# Side-chain replacements in an antibody Fv against a DUF4102 domain-containing protein

Target, a DUF4102 domain-containing protein from Gammaproteobacteria: MSYSQMPLTDAKIKGLRPASTLFRVLDEKGLCIEVPPSGALRWRMRYRFGQREQMLSLGTYPEVSLKQARAQGVARERRAG

Starting Fv: VH: EVQLVESGGGLIQPGGSLRLSCAASGLEIKKKRFSWVRQAPGKGLEWVSVIHFYGNTYYADSVKGRFTISRDNSKNTLYLQMNSLRAEDTAVYYCARISSNSYSWGQGTLVTVSS VL: DIQMTQSPSSLSASVGDRVTITCQASQDVSDDLNWYQQKPGKAPKLLIYDATNLQTGVPSRFSGSGSGTDFTFTISSLQPEDIATYYCQQLYALPYTFGQGTRLEIK

Structure prediction before any mutation:
């Protein structure tokens, strides 16, 4: 059964809690927030280099806002393409 | 410019208490991650405590139950309350902002626990 | 707890040499690892964050690489002012453990 992923909001990000292993929650256009066991909220961007997908670090929430992460993600995606 | 200035260190007998302060300027401490890190004379760095951006606090096992990290947003100041002090707590104590895109350390304040 | 092991514990090198310091984590820390420089009597200073990113204002001769468990810090051409102790720290999981430090001296 498939279901749609809603884009992130500040409320959703603030509600994330760490688990015993790292997990990621998707936003849109390859952007996600990565949550290691420490409870940090790290911005990551998926991009392709050749046939491999890679993950860039774009900083951490809240110092890098959702708006800033989305803007940085668009800029990084253009360079990768 | 971001500055972190620690104070409140000094000489104290074992079993005593001290409260360290870390006054911030050039940034608001509200909803940011901060750590206390200590360094015993001639030794390496040891993480002590963190306050997370939502106020959750965490401690090294060596200080858990004795130390409390907190902050007062109205004074823009981070605190470390240290109770039941032991000789092995003797160190320079630094406060540090933890951020992947901005990082600052204070100058440190010396705590000496000795009879 | 995640143990961080630095190698070597100390080293001497000449001005202009390439210097390499390694940091090994006892388990996967992704890229959540920082490198700090501490000069005698001073607070530590962040050089590299998230394993590979140069902090603003840090000279380009400093670099970092690695992810997972094996990390490398490099000074491409050693300068006299680089005399210091260098530390890695993982921020992947609590407690946020440091390596034991590497003392760097000039021959």
């Amino acid at each position: 059964m498939s279901y749609s992923q809603m884009p992130l909001t500040d409320a959703k990000i603030k509600g994330l809690r760490p688990a015993s292993t790292l997990f990621r929650v998707l936003d849109e256009k390859g952007l996600c927030i990565e949550v290691p066991p420490s409870g940090a909220l790290r911005w990551r961007m998926r991009y392709r280099f050749g046939q491999r997908e890679q993950m860039l670090s774009l900083g951490t929430y809240p110092e890098v806002s959702l708006k800033q992460a989305r803007a940085q993600g668009v800029a990084r995606e253009r360079r990768a393409g | 410019e971001v500055q972190l200035v620690e104070s409140g260190g000094g000489l104290i007998q074992p079993g005593g208490s001290l409260r360290l302060s870390c006054a911030a300027s050039g940034l608001e401490i509200k909803k940011k991650r901060f750590s206390w890190v200590r360094q015993a004379p001639g030794k390496g760095l040891e993480w002590v405590s963190v306050i997370h951006f939502y106020g959750n606090t965490y401690y090294a096992d060596s200080v858990k139950g004795r130390f409390t990290i907190s902050r007062d947003n109205s004074k823009n100041t981070l605190y470390l309350q240290m109770n039941s002090l032991r000789a092995e707590d003797t160190a320079v104590y630094y406060c540090a902002r933890i951020s992947s895109n901005s990082y600052s350390w204070g100058q440190g304040t010396l705590v000496t626990v000795s009879s | 707890d995640i143990q961080m092991t630095q190698s070597p514990s100390s080293l001497s090198a000449s001005v202009g040499d390439r210097v390499t310091i390694t940091c090994q984590a006892s388990q996967d820390v992704s890229d959540d690892l920082n490198w700090y420089q501490q000069k005698p009597g001073k607070a530590p200073k962040l050089l590299i964050y998230d394993a590979t990113n140069l902090q603003t204002g840090v000279p380009s001769r400093f670099s970092g690489s690695g992810s997972g468990t094996d990390f490398t810090f490099t000074i491409s051409s050693l300068q006299p002012e680089d005399i210091a102790t260098y530390y890695c720290q993982q921020l992947y999981a609590l407690p946020y453990t440091f390596g034991q430090g590497t003392r760097l001296e000039i021959k």

The site was mostly loop, including L22, the P36 to A40 stretch and T60 to E63. Strands supplied E34, R42, R44 and G59, and a helix supplied K14. Target residues appear without a prefix, while H: and L: mark the binder's heavy and light chains, each numbered sequentially.

At the start, L:D31, L:D32 and L:D50 formed salt bridges with R42, and CDR-L3 lay along P36 to S38. CDR-H2 reached K14 and P62, and H:R97 paired with E63. All structures and binding outcomes here were computed, not measured.

## Round 1: H:R97->G, L:L91->F, L:L94->Y

The variant with H:R97->G, L:L91->F and L:L94->Y lost predicted affinity against the starting design. Glycine removed the CDR-H3 charge that had paired with E63, while both CDR-L3 replacements added bulk near S38. No reliable complex emerged to separate these effects, and the starting design stayed.

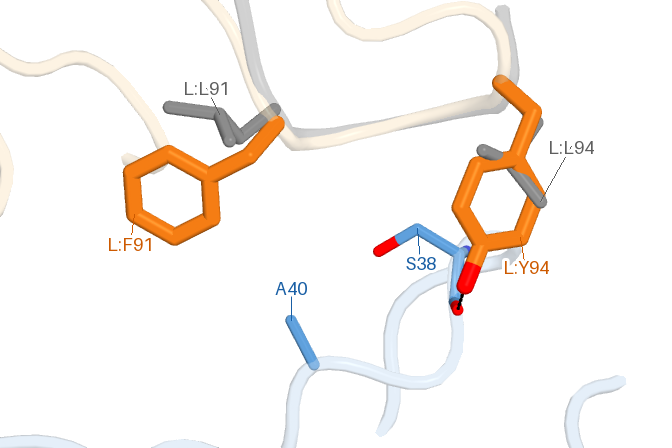
L:L91->F and L:L94->Y near S38 and A40, with old side chains in gray, new ones in orange and target residues in blue. Throughout, dashed lines are the polar contacts of just the one model drawn; the text counts only contacts that most of the models share.

## Round 2: H:S99->Q, L:L94->W

For H:S99->Q with L:L94->W, the predicted verdict was neutral. In CDR-H3, glutamine lay against E63 and hydrogen-bonded to it, where serine had only grazed it. Tryptophan likewise made fuller contact with S38. The added contacts brought no evident benefit, and neither replacement was kept.

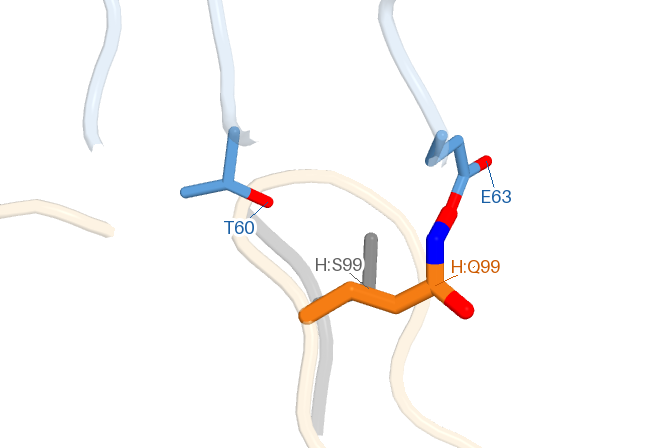
H:S99->Q beside T60 and E63.

## Round 3: H:R33->I, L:Y92->I

Modelled binding of the H:R33->I, L:Y92->I variant was weaker than that of the starting design. H:R33 in CDR-H1 had been marginal, but L:Y92 had covered L22, P36 and P37 while its backbone bonded to S38. A branched isoleucine may have covered that patch poorly, though the variant's placement was too uncertain to tell. Both were dropped.

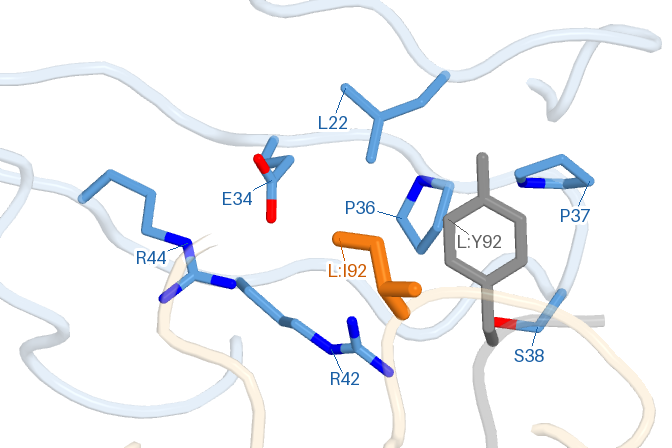
L:Y92->I with L22, P36, P37, S38 and neighboring target residues.

## Round 4: H:S99->Y, H:Y103->W

Carrying H:S99->Y and H:Y103->W, the binder formed a stronger predicted interaction than the starting design. The new tyrosine rested against E63, and neighboring H:S100 gained contact with G59. Position H:103 made no stable target contact with either ring. The tyrosine was the more visible explanation, but an indirect effect of tryptophan on CDR-H3 remained possible. This became the best design so far.

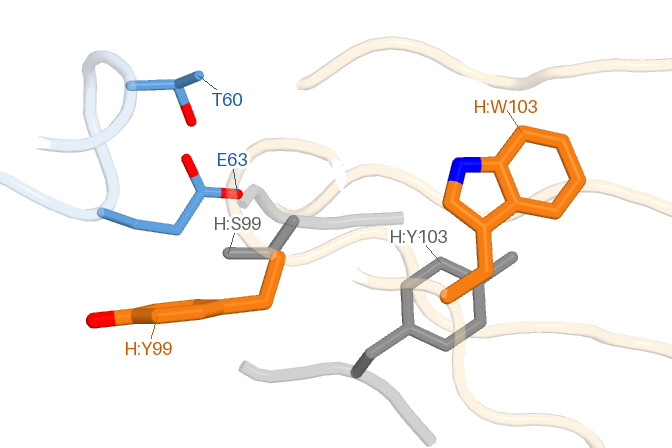
H:S99->Y and H:Y103->W with T60 and E63.

## Round 5: H:H52->Q, H:S100->N

The H:H52->Q, H:S100->N variant was predicted to lose affinity. The CDR-H2 histidine had only brushed S38 and G39, while the serine had touched G59 and bonded to T60 through its own backbone. With no dependable model of the new complex, the loss could not be traced to either amide. Neither was retained.

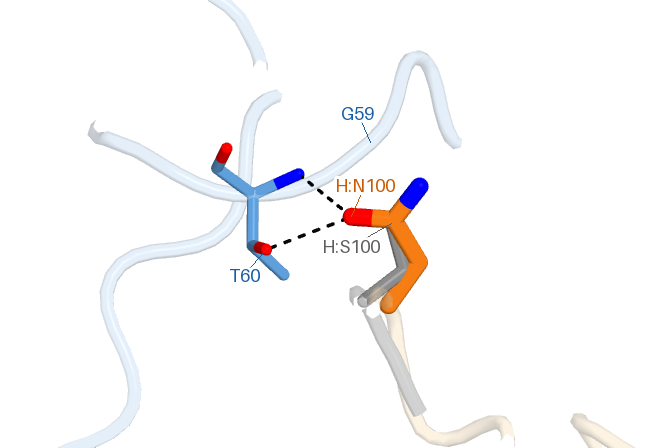
H:S100->N beside G59 and T60.

## Round 6: H:K32->Y, L:D32->Y

H:K32->Y with L:D32->Y returned a large predicted gain. In CDR-L1, the aspartate's salt bridge to R42 gave way to a ring that spread across L22, E34, P36 and R42 and hydrogen-bonded to E34. An aromatic face can cover leucine, proline and the flat end of arginine together, which plausibly outweighed the lost charge pair.

H:32 in CDR-H1 had no lasting target contact before or after, although H:Y54 gained contact with P62 and the H:S100 backbone bonded to E63. Both tyrosines were carried forward.

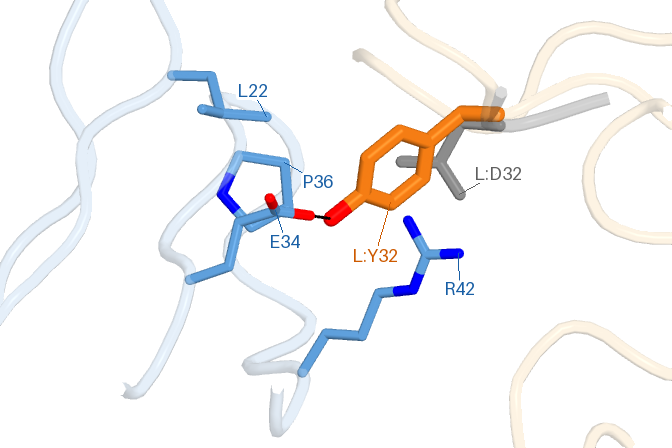
L:D32->Y among L22, E34, P36 and R42.

## Round 7: H:H52->T, L:Y32->E, L:L91->S

With H:H52->T, L:Y32->E and L:L91->S, computed binding was far weaker than that of the best design so far. H:H52 and L:L91 had been only lightly engaged near S38. Glutamate removed the ring covering L22 and P36 and risked repulsion from E34. That was a likely cause, but no trustworthy complex confirmed it. The set was discarded.

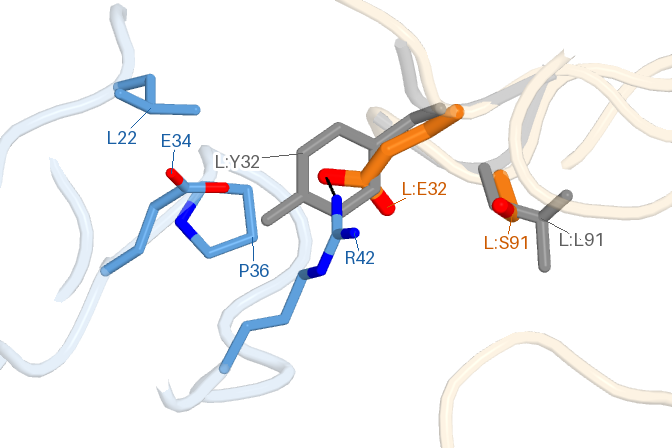
L:Y32->E and L:L91->S with L22, E34, P36 and R42.

## Round 8: H:N101->S, L:Y32->R, L:D50->A

Carrying H:N101->S, L:Y32->R and L:D50->A, the binder had a much weaker predicted interaction. All three positions had bordered R42, H:N101 only faintly. Arginine replaced the ring with a like charge, and alanine removed the CDR-L2 salt bridge partner. Both probably suited R42 poorly, although the binding geometry was unresolved. None was kept.

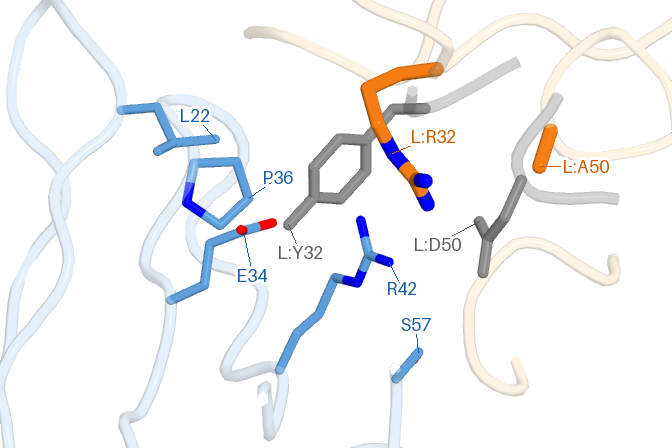
L:Y32->R and L:D50->A with L22, E34, P36, R42 and S57.

## Round 9: L:Y32->F, L:L91->V, L:Y92->H

The variant combining L:Y32->F, L:L91->V and L:Y92->H lost predicted affinity. Phenylalanine still covered L22, P36 and R42 but left E34. Histidine kept contact with L22 and P37 and the backbone pairing with S38, but lacked tyrosine's hydrogen bond to the L22 backbone. Valine, like leucine, hardly reached S38. Either missing hydroxyl could have mattered, and the set was dropped.

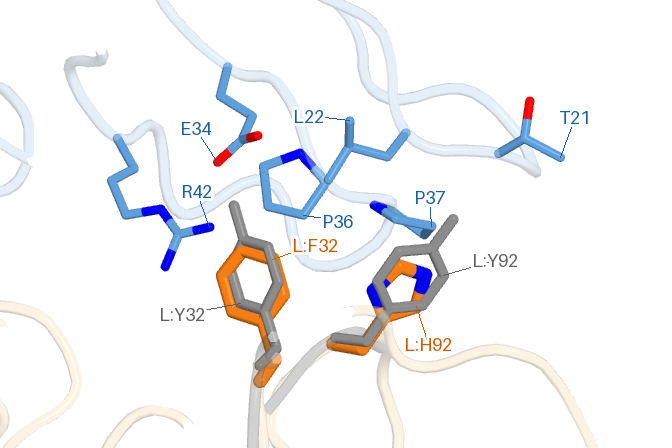
L:Y32->F and L:Y92->H with L22, E34, P36, P37 and R42.

## Round 10: H:Y54->H, H:I98->G, L:Y32->Q

The predicted verdict on H:Y54->H, H:I98->G and L:Y32->Q was a large loss. Glutamine touched P36 and hydrogen-bonded to R42 but abandoned L22 and E34, and L:Y92 also lost its bond to L22. The CDR-H2 histidine no longer reached P62, while glycine stayed marginal at E63 and may have loosened CDR-H3. A new polar bond apparently could not offset these changes, and none was retained.

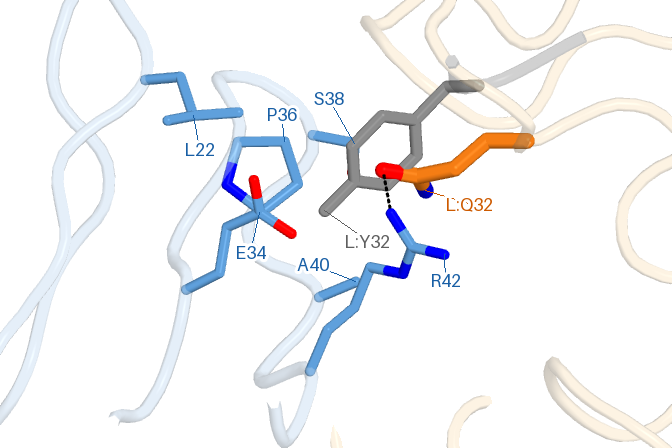
L:Y32->Q with L22, E34, P36 and R42.

## Round 11: H:Y54->N, H:Y99->D, L:D31->N

Expected binding of the H:Y54->N, H:Y99->D, L:D31->N variant fell far below that of the best design so far. H:N54 left P62 and only skimmed K14. H:D99 put a negative charge beside E63, where a ring had rested. L:N31 relieved a like-charge approach to E34 but reduced the R42 salt bridge to a hydrogen bond. Each offered a plausible cost, and all were dropped.

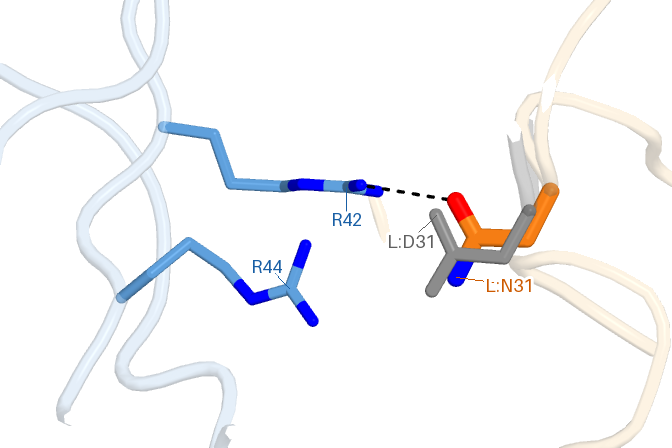
L:D31->N beside R42 and R44.

## Round 12: L:D31->W, L:A93->T

With L:D31->W and L:A93->T, the modelled interaction was far weaker. Tryptophan put a bulky neutral group in place of a charge partner for R42, and threonine added a branch where alanine had lightly touched P37 and S38. Lost charge or crowding could have been responsible, but the complex was too uncertain to say. Neither was kept.

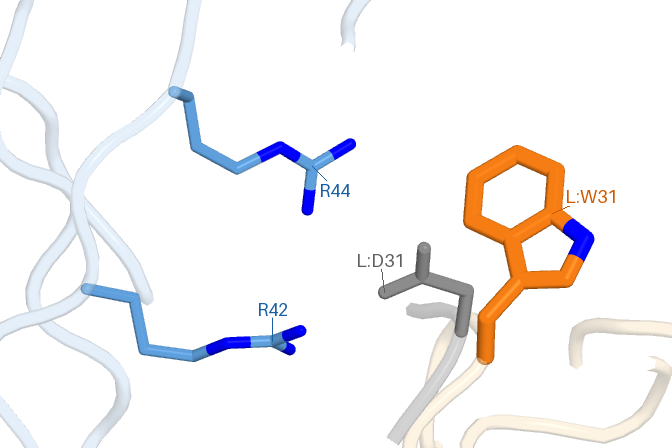
L:D31->W near R42 and R44.

## Round 13: H:S100->A, L:D31->L

The H:S100->A, L:D31->L variant lost a great deal of predicted affinity. Leucine gave up the R42 salt bridge and found no stable contact in exchange. Alanine sat against G59 without the backbone bond to E63, and H:Y54 slipped off P62. Although never tested alone, removal of L:D31 had again accompanied a large loss, suggesting that its charge mattered. Both replacements were discarded.

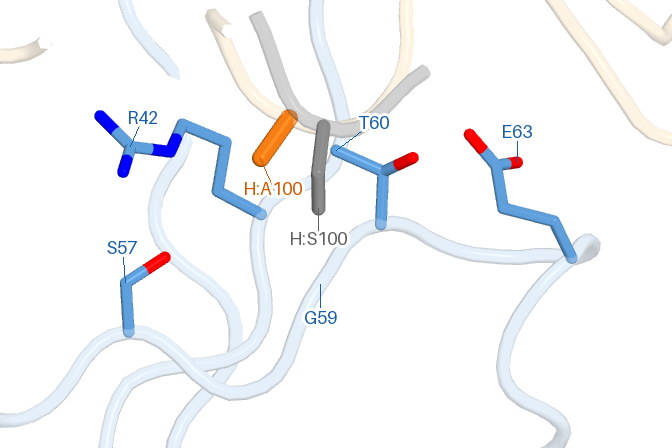
H:S100->A with R42, S57, G59, T60 and E63.

## Round 14: H:F53->Q, H:S100->N, L:Y32->F

For H:F53->Q, H:S100->N and L:Y32->F, the computed verdict was a gain. In CDR-H2, glutamine preserved contact with P62 and offered E63 a hydrogen bond that phenylalanine could not. Asparagine lay against G59, its backbone bonding to T60 instead of E63. L:F32 kept L22, P36 and R42 while releasing E34. Elsewhere, H:Y32 reached E63, H:Y54 reached K14, and L:D31 no longer crowded E34.

All three were carried forward. H:S100->N and L:Y32->F had each appeared in a losing set, so those losses may have come from their companions, or their value depended on context.

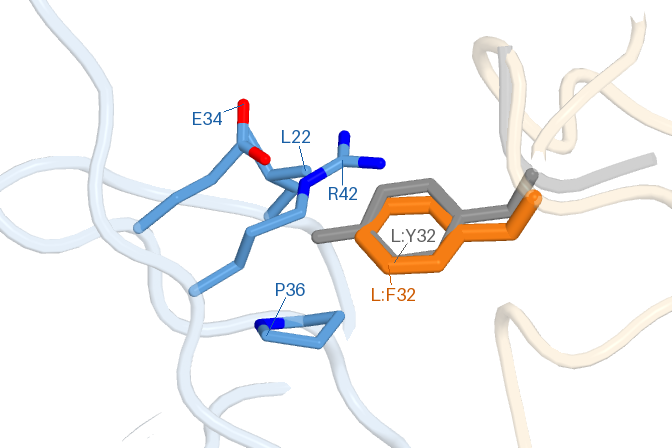
L:Y32->F among L22, E34, P36 and R42.

## Round 15: H:I98->L, L:L91->F

Predicted binding of the H:I98->L, L:L91->F variant was much weaker than that of the best design so far. H:98 lost its faint touch on E63, and H:Y54 left P62. Yet the L:F91 backbone bonded to S38, and H:N100 added hydrogen bonds to T60. These contacts did not explain so large a loss, and the pair was dropped.

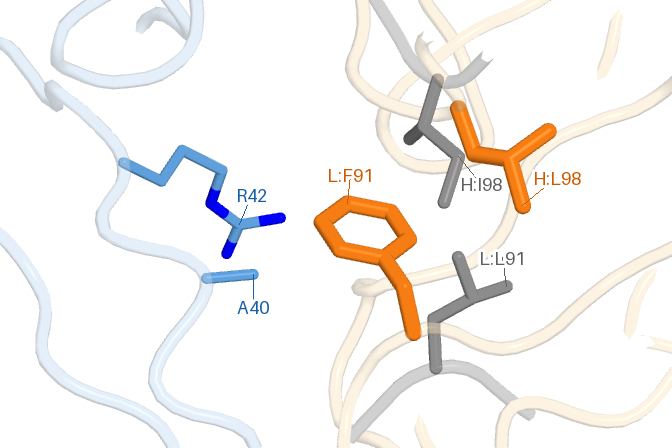
L:L91->F and H:I98->L with A40 and R42.

## Round 16: H:Y54->Q, H:Y99->K

Carrying H:Y54->Q and H:Y99->K, the binder roughly matched the best design so far in predicted affinity. Glutamine left P62 and only grazed K14, lysine scarcely met E63, and H:Q53 lost its bond to E63. In exchange, H:R33 reached A40, and the H:N100 backbone switched from T60 to E63. A positive charge near E63 may also have compensated. Neither ring seemed indispensable, but both stayed.

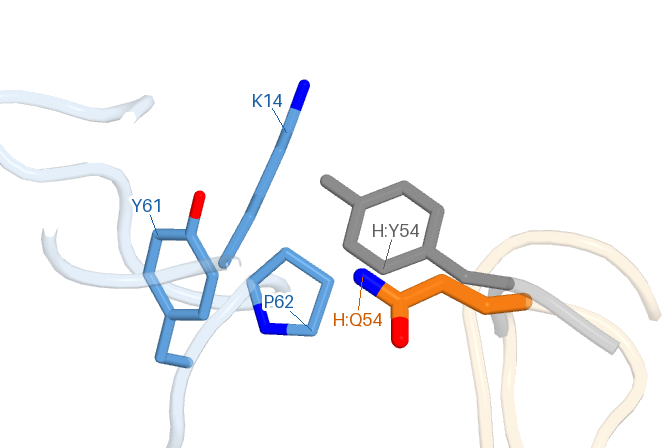
H:Y54->Q with K14, Y61 and P62.

## Round 17: H:Y32->L, H:Y54->F, H:N100->T

The H:Y32->L, H:Y54->F, H:N100->T variant was predicted to lose affinity. Leucine left E63, phenylalanine kept K14 but traded P62 for Y61, and threonine only skirted G59 and T60. H:Q53 and H:Y99 also lost their E63 contacts. H:R33 gained a salt bridge there and a bond to the Y61 backbone, apparently too little to compensate. The set was not kept.

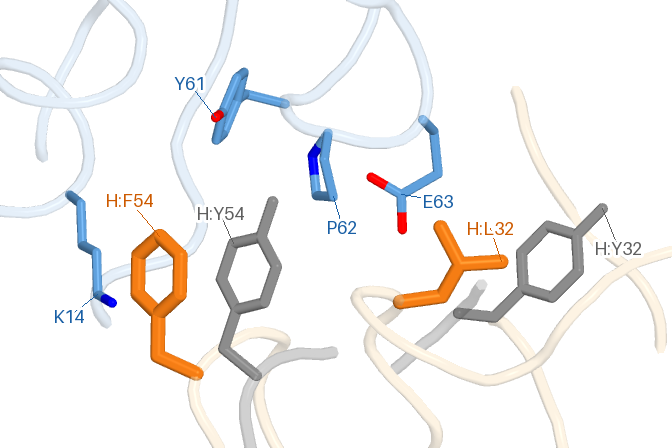
H:Y54->F and H:Y32->L with K14, Y61, P62 and E63.

## The final design

The best design overall came from round 14: VH: EVQLVESGGGLIQPGGSLRLSCAASGLEIKKYRFSWVRQAPGKGLEWVSVIHQYGNTYYADSVKGRFTISRDNSKNTLYLQMNSLRAEDTAVYYCARIYNNSWSWGQGTLVTVSS VL: DIQMTQSPSSLSASVGDRVTITCQASQDVSDFLNWYQQKPGKAPKLLIYDATNLQTGVPSRFSGSGSGTDFTFTISSLQPEDIATYYCQQLYALPYTFGQGTRLEIK

It differed from the start by H:K32->Y, H:F53->Q, H:S99->Y, H:S100->N, H:Y103->W and L:D32->F. Its predicted binding was far stronger, and its interface was modelled with confidence.

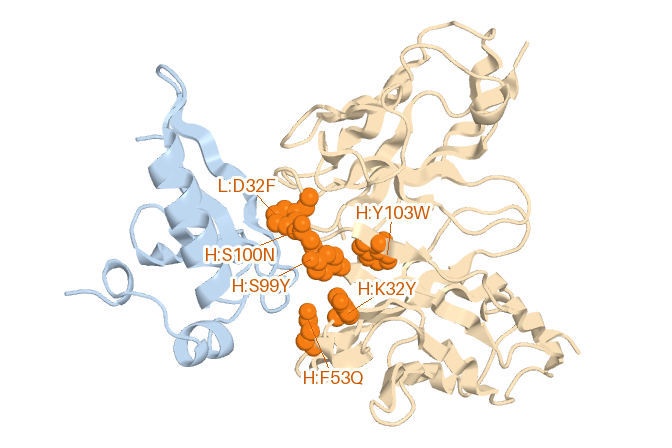
The whole final complex, with the target in pale blue, the binder in pale orange and side chains that differ from the start as orange spheres.

## What this target wants from a binder

No replacement was tested alone, so these preferences were inferred from combinations. On the light chain, the predictions favored phenylalanine or tyrosine at L:32 over L22, P36 and R42, with aspartates at L:31 and L:50 pairing with R42. They also favored tyrosine at L:92, covering L22 and P37 and bonding to the L22 backbone.

On the heavy chain, they favored rings and neutral hydrogen-bonding groups around G59 to E63: H:Y32, H:Q53 and H:Y99 at E63, and H:N100 at G59 and T60. H:Y54 bridged K14 and P62, though glutamine there was tolerated alongside H:K99.

The predictions argued against a charged or amide side chain at L:32, removing the acids facing R42, and placing an acid at H:99 beside E63. H:H52, H:I98 and L:L91 made modest contacts, yet every set that replaced one of them was predicted to bind more weakly, so light contact was no sign that a position was free to change.